# Design review: an antibody Fv against DivIVA

The Fv covers a largely helical surface of the Bacillaceae cell division protein DivIVA, along with neighboring strands and loops.

Target sequence: MKYFTVEEANQLLPVIIRELEALQQLQLSFVKFYDQLEKLRLSDNPPDEDFFVLESKLDFMEMEAQSYIHNIHAFGAELKDIHAGLVDFPAMIENEEVLLCWRQGEPAITHYHGIEEGYTNRKSLEN

Starting design: VH: QVQLVQSGAEVKKPGASVKVSCKAFGYTFTSFYIHWVRQAPGQGLEWVGWINPNSGDTNYAQKFQGRVTMTRDTSISTAYMELSRLRSDDTAVYYCARSLSIFLPMDIWGQGTMVTVSS VL: DIQMTQSPSSVSASVGDRVTIACRASESVGEALNWYQQRPGKAPQLLIYAASYLQSGVPSRFSGSGSGTDFTLTINSLQPEDFATYYCQQNPYYNSTFGGGTKLEIK

Computed backbone of the complex, before any changes:
């Protein structure tokens, strides 16, 4: 496990944001194509080829989503919530293992929480 | 045609382990996540975690981390959930359910497996 | 962790009534909110996904709305088979959570 300083984690934020935004964009597309697939199931005499195309599209999009998630994890970050944009970074503060906590939209990391805690319990790094 | 069929009811003593199975029919097993959700008597639904049957990757709710193990056998289209160090508040109906993607809902549910933990 | 709060916890209504059930997330989930119906002694069934999309085979008297933190499920012209408990669920990835449920009782 890699432990980050605040500076190291902040330096990754631009790359993390890029992966996260791509993942979030896929979420919008998933709902769209799933709705098309469900409507096709209700239609009269749907072509088998149309089902195959939609199902294949959704399969590729899931593989792509897993690639973005993998990239975030490969940096050593922990994706906690895709839509809210919550990402944690393992760190050590005063010899205690904690998670640096970043929410999308925050310009930098300013909070942390315990390993068994979450966003709602986070504490400011600047007392 | 599409369905998930779970193993039968289990009665266990505190400290034991239980392993529940979920067999998929009528679809490509490796294309859908399998979730496990439990419901204690008279209570609401509680998400336990998921497994990706294609990769074997898992994700568990924090409450169950260290006590739950999710596995699968793709040759028989079956997912498993094992819960160890059982205690009386693990008494619940355990459901499996599938989803096509991490962004999509649980569209097909198994019938549920009652697990009773009593001294 | 995102907490999901449903209200009311139970409601009694008559056949033909309009019923509205609310779900509030502790922080924004965008439109990543699903609704399930659970009849007594049965497994849950999907009703609504992505806040407002009706699952195939679900009657049109069901509808969902909302985004961000506040969501509603509406049943127009309540039918006897709608006696059930209803659950909202936020996005199933990493920290999927359900609301506490709303039990709908027919008068």

All structures and binding changes here are computed, and none has been confirmed by measurement. Binder residues are marked HC (heavy chain) or LC (light chain), and unmarked residues belong to the target. Numbering runs sequentially along each chain.

Initially, CDR-H3 lies against the helical patch around Phe30, and CDR-L2 covers Val31 and Asp35. CDR-L1 reaches His83 and Arg103, while CDR-L3 meets Ile69 and Leu79.

## 1. LC Y53K and LC N95T

Relative to the starting design, LC Y53K with LC N95T makes a poorer predicted binder. The CDR-L2 lysine keeps the tyrosine's packing against Val31 and Asp35. In CDR-L3, threonine gives up a faint contact with Lys80, and LC Tyr93 leaves Ile69. Neither change can be blamed individually.

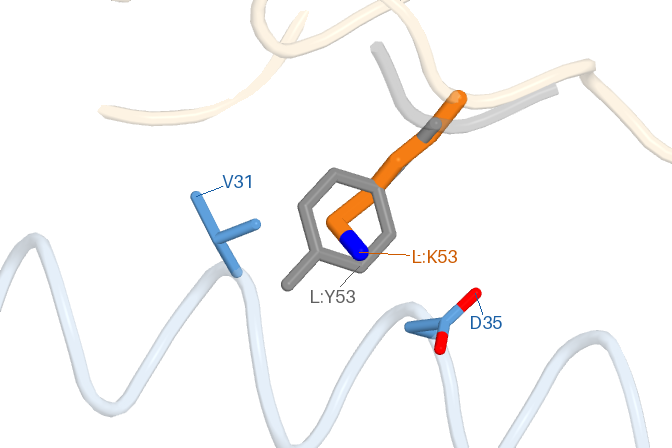
LC Y53K beside Val31 and Asp35, with the old side chain gray, the new one orange and target residues blue. In every panel, a dashed line is a polar contact in that particular model; the text follows the consensus of the predictions, so the two can differ.

## 2. LC Y53V

The LC Y53V mutant is predicted to associate about as readily as the parent sequence, which stays unchanged. Valine only grazes Val31 and Asp35, suggesting that the tyrosine's fuller packing contributes little.

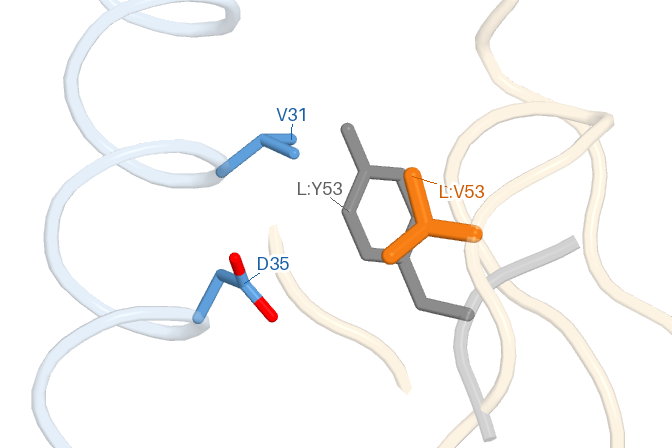
LC Y53V with target Val31 and Asp35.

## 3. HC I102Y

HC I102Y greatly weakens predicted binding. This CDR-H3 isoleucine lightly contacts Glu62, Gln66, Ile69 and Ile82. A rigid aromatic ring may not fit there, but the mutant's placement is too uncertain to tell.

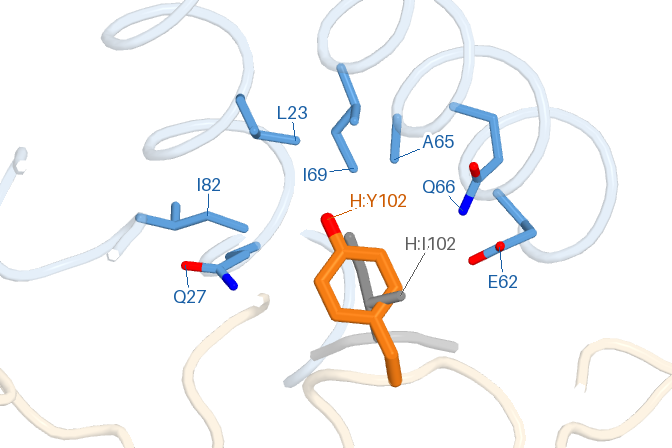
HC I102Y among target residues including Glu62, Gln66, Ile69 and Ile82.

## 4. HC I102R and LC E27W

The mutant combining HC I102R and LC E27W is expected to bind less tightly than the parent sequence. Tryptophan cannot keep the CDR-L1 glutamate's salt bridge to Arg103, and arginine brings charge to a nonpolar position. Without a reliable bound structure, either explanation is tentative.

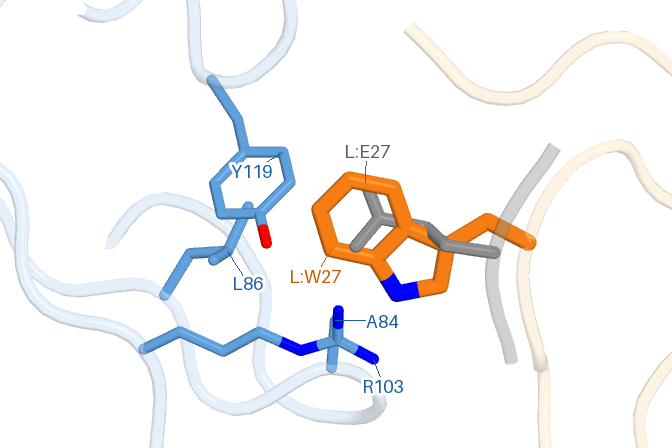
LC E27W with target Ala84, Leu86, Arg103 and Tyr119.

## 5. LC G30R and LC Y94F

Introduced together, LC G30R and LC Y94F produce a large predicted gain, and this mutant becomes the parent sequence. Where glycine made a backbone hydrogen bond to His83, arginine lies against Gln24 and His83. In CDR-L3, phenylalanine loses the hydrogen bond to His73 but stays against Leu79 and Lys80.

Nearby, LC Ile2 meets Ala84, LC Ala32 meets His83, and LC Glu27 hydrogen-bonds to Tyr119. Better coverage of these loops may explain the pair's advantage.

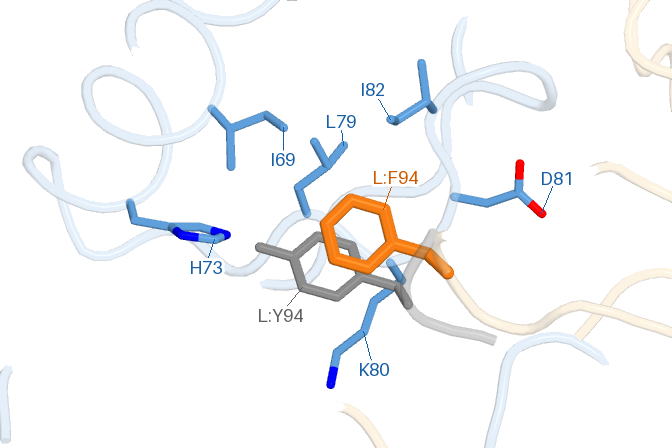
LC Y94F near target His73, Leu79 and Lys80.

## 6. LC V29N and LC Y53K

LC V29N with LC Y53K makes a far poorer predicted binder than the parent sequence. Asparagine, like valine, only brushes His83, while lysine adds a salt bridge to Asp35. LC Tyr49 trades Val31 packing for a hydrogen bond to Asp35, and LC Gln90 loses its bond to Asp81. The new polar contacts may not repay the cost of shedding water.

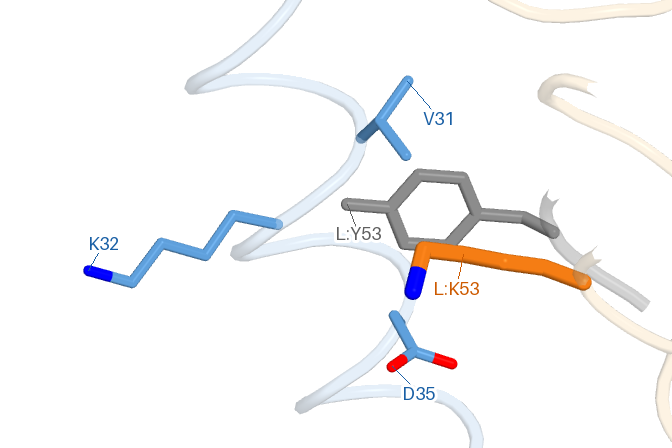
LC Y53K with target Val31, Lys32 and Asp35.

## 7. LC Y53V and LC F94W

With LC Y53V and LC F94W, the Fv is modelled to associate less readily. Valine loosens contact with Val31 and Asp35, tryptophan retains Leu79 and Lys80, and LC Gln90 loses Asp81. Since the valine was tolerated in the starting design, the bulkier ring is the likelier cause.

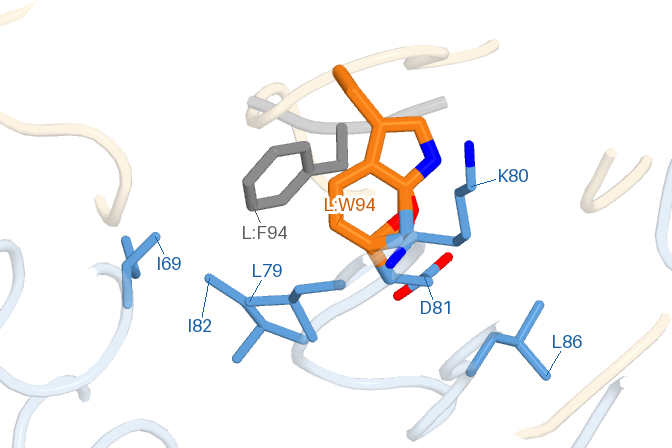
LC F94W near target Leu79, Lys80 and Asp81.

## 8. LC A32N and LC Y53N

LC A32N and LC Y53N together sharply weaken predicted binding. LC Asn32 adds a hydrogen bond to the His83 contact that alanine made, while LC Asn53 scarcely reaches Val31 and Asp35. Polar amides may be costly at these packing sites, though the contacts do not explain so large a loss.

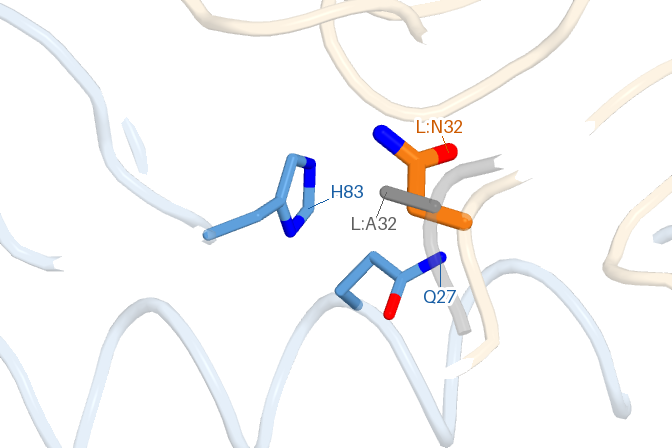
LC A32N with target Gln27 and His83.

## 9. HC S101A

Taken alone, HC S101A is expected to tighten binding, and it joins the parent sequence. Alanine stays against Phe30 but loses serine's hydrogen bond to Glu62. Its neighbor HC Ile102 gains a backbone hydrogen bond to Glu62 and packing against Phe30 and Glu62. Removing the hydroxyl plausibly lets CDR-H3 settle more favorably.

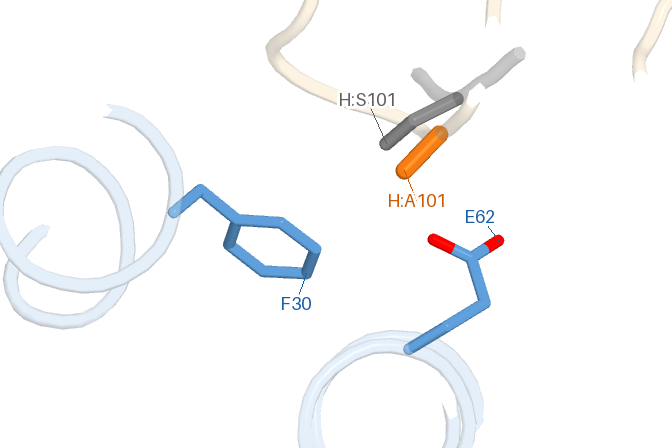
HC S101A with target Phe30 and Glu62.

## 10. LC A32T and LC F94W

Introduced into the parent sequence, LC A32T and LC F94W produce a large computed loss. Threonine keeps His83 and adds Gln27, while tryptophan exchanges Lys80 and Ile82 for His73. Packing elsewhere against Ala84 and Arg103 also disappears, suggesting that the added bulk shifts the light chain.

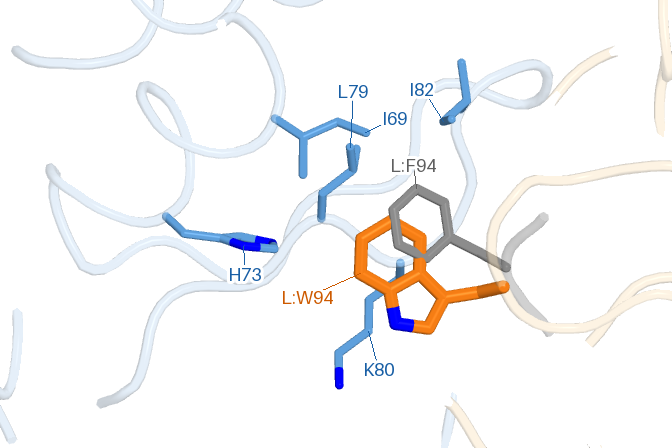
LC F94W with target Ile69, His73, Leu79, Lys80 and Ile82.

## 11. LC R30L and LC N91D

LC R30L with LC N91D makes a roughly equivalent predicted binder, so the parent sequence stands. Leucine keeps the His83 packing but loses arginine's hydrogen bonds to Gln24, Gln104 and the His83 backbone. The CDR-L3 aspartate abandons Asp81, perhaps through charge repulsion. Either these bonds matter little or the changes offset each other.

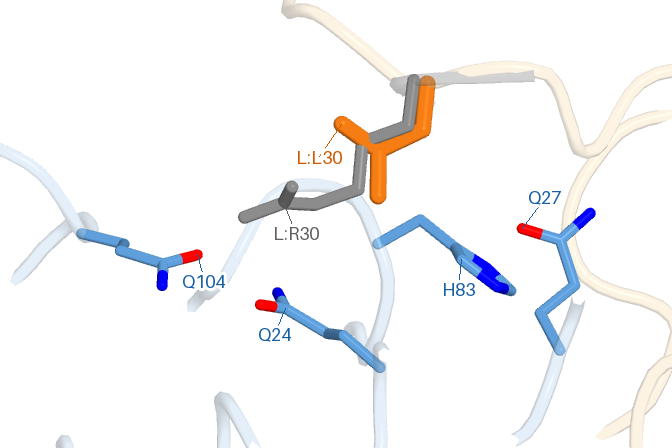
LC R30L with target Gln24, Gln27, His83 and Gln104.

## 12. HC F103L and LC E27D

The mutant carrying HC F103L and LC E27D is predicted to associate far less readily. Leucine retains Gln27 and Phe30 but loses the ring's contacts with Leu23, Leu26, Ile82 and His83. Aspartate preserves the Arg103 salt bridge but loses Tyr119. Reduced reach at either position could account for the loss.

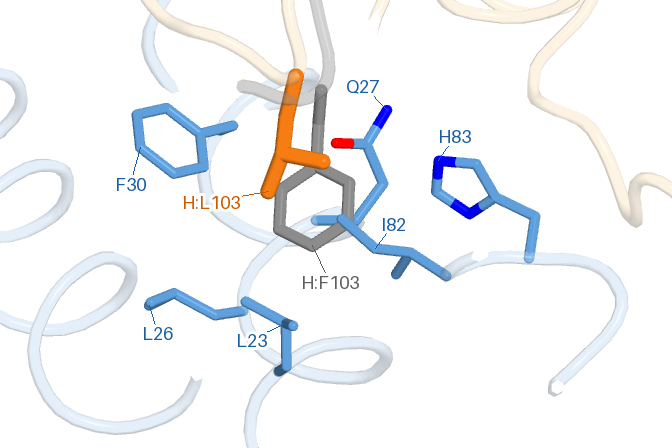
HC F103L with target Leu23, Leu26, Gln27, Phe30, Ile82 and His83.

## 13. HC D107N and LC Y49W

HC D107N with LC Y49W weakens modelled binding. The CDR-H3 asparagine removes a negative charge near Glu38 and hydrogen-bonds to Tyr34, while the framework tryptophan extends packing from Val31 and Tyr34 to Asp35. LC Gln55 loses its bond to Tyr34, but otherwise the contacts offer little explanation.

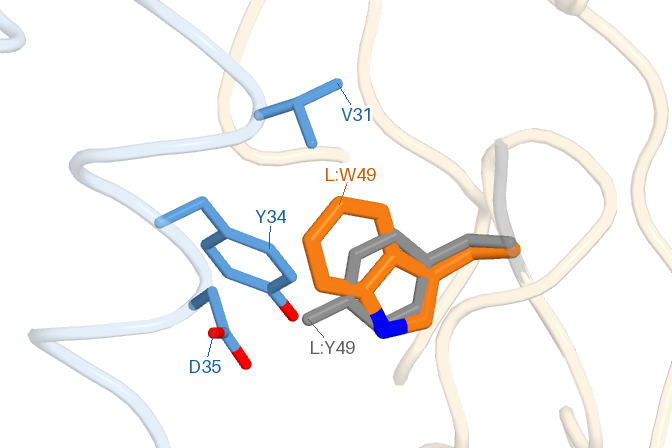
LC Y49W with target Val31, Tyr34 and Asp35.

## 14. LC E27L and LC A32T

With LC E27L and LC A32T, the Fv is expected to bind about as tightly as the parent sequence, which is retained. Leucine replaces the salt bridge and hydrogen bond with broader packing across Ala84, Leu86, Arg103 and Tyr119, which may compensate. Threonine again adds Gln27, and its tolerance here casts suspicion on the tryptophan in mutant 10.

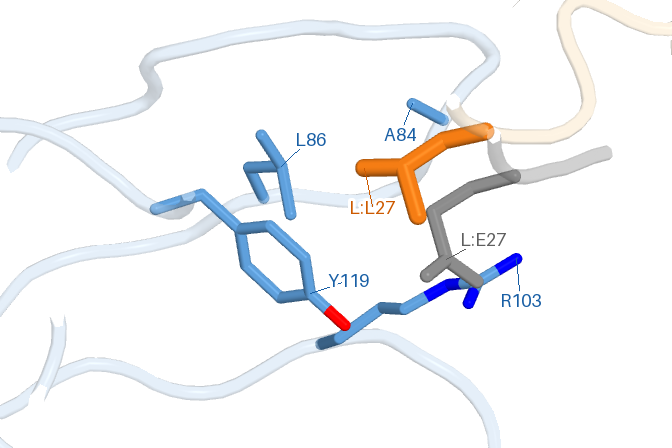
LC E27L with target Ala84, Leu86, Arg103 and Tyr119.

## 15. HC L104I and LC N91D

Together, HC L104I and LC N91D produce a predicted gain, and both are kept. Isoleucine holds leucine's contacts with Phe30 and Tyr34, while the LC side chain moves from Asp81 to His83. HC Leu100 gains Tyr34 and HC Phe103 gains Ala65, although HC Ile102 loses packing. CDR-H3 may fit better overall, but neither change is tested alone.

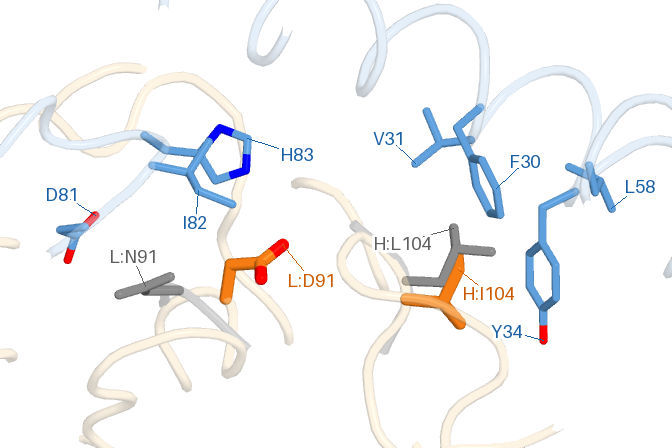
HC L104I and LC N91D near target Phe30, Tyr34, Asp81 and His83.

## The resulting design

The best design overall carries HC S101A, HC L104I, LC G30R, LC N91D and LC Y94F, and is predicted to bind far better than the start.

Final sequence: VH: QVQLVQSGAEVKKPGASVKVSCKAFGYTFTSFYIHWVRQAPGQGLEWVGWINPNSGDTNYAQKFQGRVTMTRDTSISTAYMELSRLRSDDTAVYYCARSLAIFIPMDIWGQGTMVTVSS VL: DIQMTQSPSSVSASVGDRVTIACRASESVREALNWYQQRPGKAPQLLIYAASYLQSGVPSRFSGSGSGTDFTLTINSLQPEDFATYYCQQDPYFNSTFGGGTKLEIK

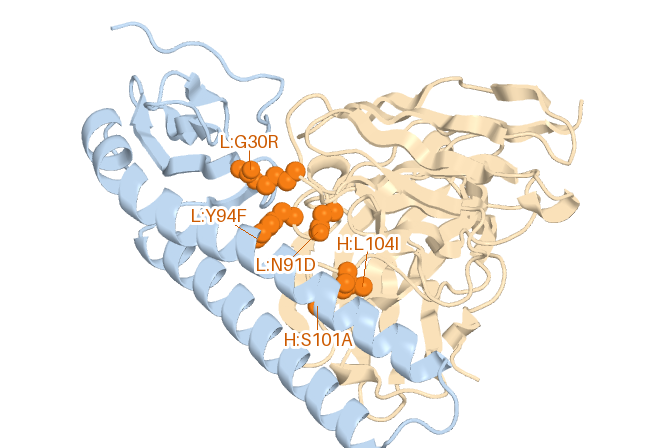
The final complex, with the target pale blue, the binder pale orange and side chains that differ from the start as orange spheres.

## What this target asks of a binder

The predictions favor a nonpolar CDR-H3 over the patch around Phe30 and Tyr34: small HC Ala101, branched HC Ile102 and HC Ile104, and aromatic HC Phe103 reaching Leu23 and Leu26. On the light chain, they favor arginine or possibly leucine at LC 30 against His83, a small residue at LC 32, and phenylalanine at LC 94 against Leu79. LC 27 appears to need enough reach for both Arg103 and Tyr119, with or without charge.

They disfavor tyrosine at HC 102. On the less direct evidence of paired changes, they also disfavor arginine there, leucine at HC 103, tryptophan at LC 49 or LC 94, and lysine or asparagine at LC 53. On this surface, an added hydrogen bond or salt bridge is no assurance of better predicted binding.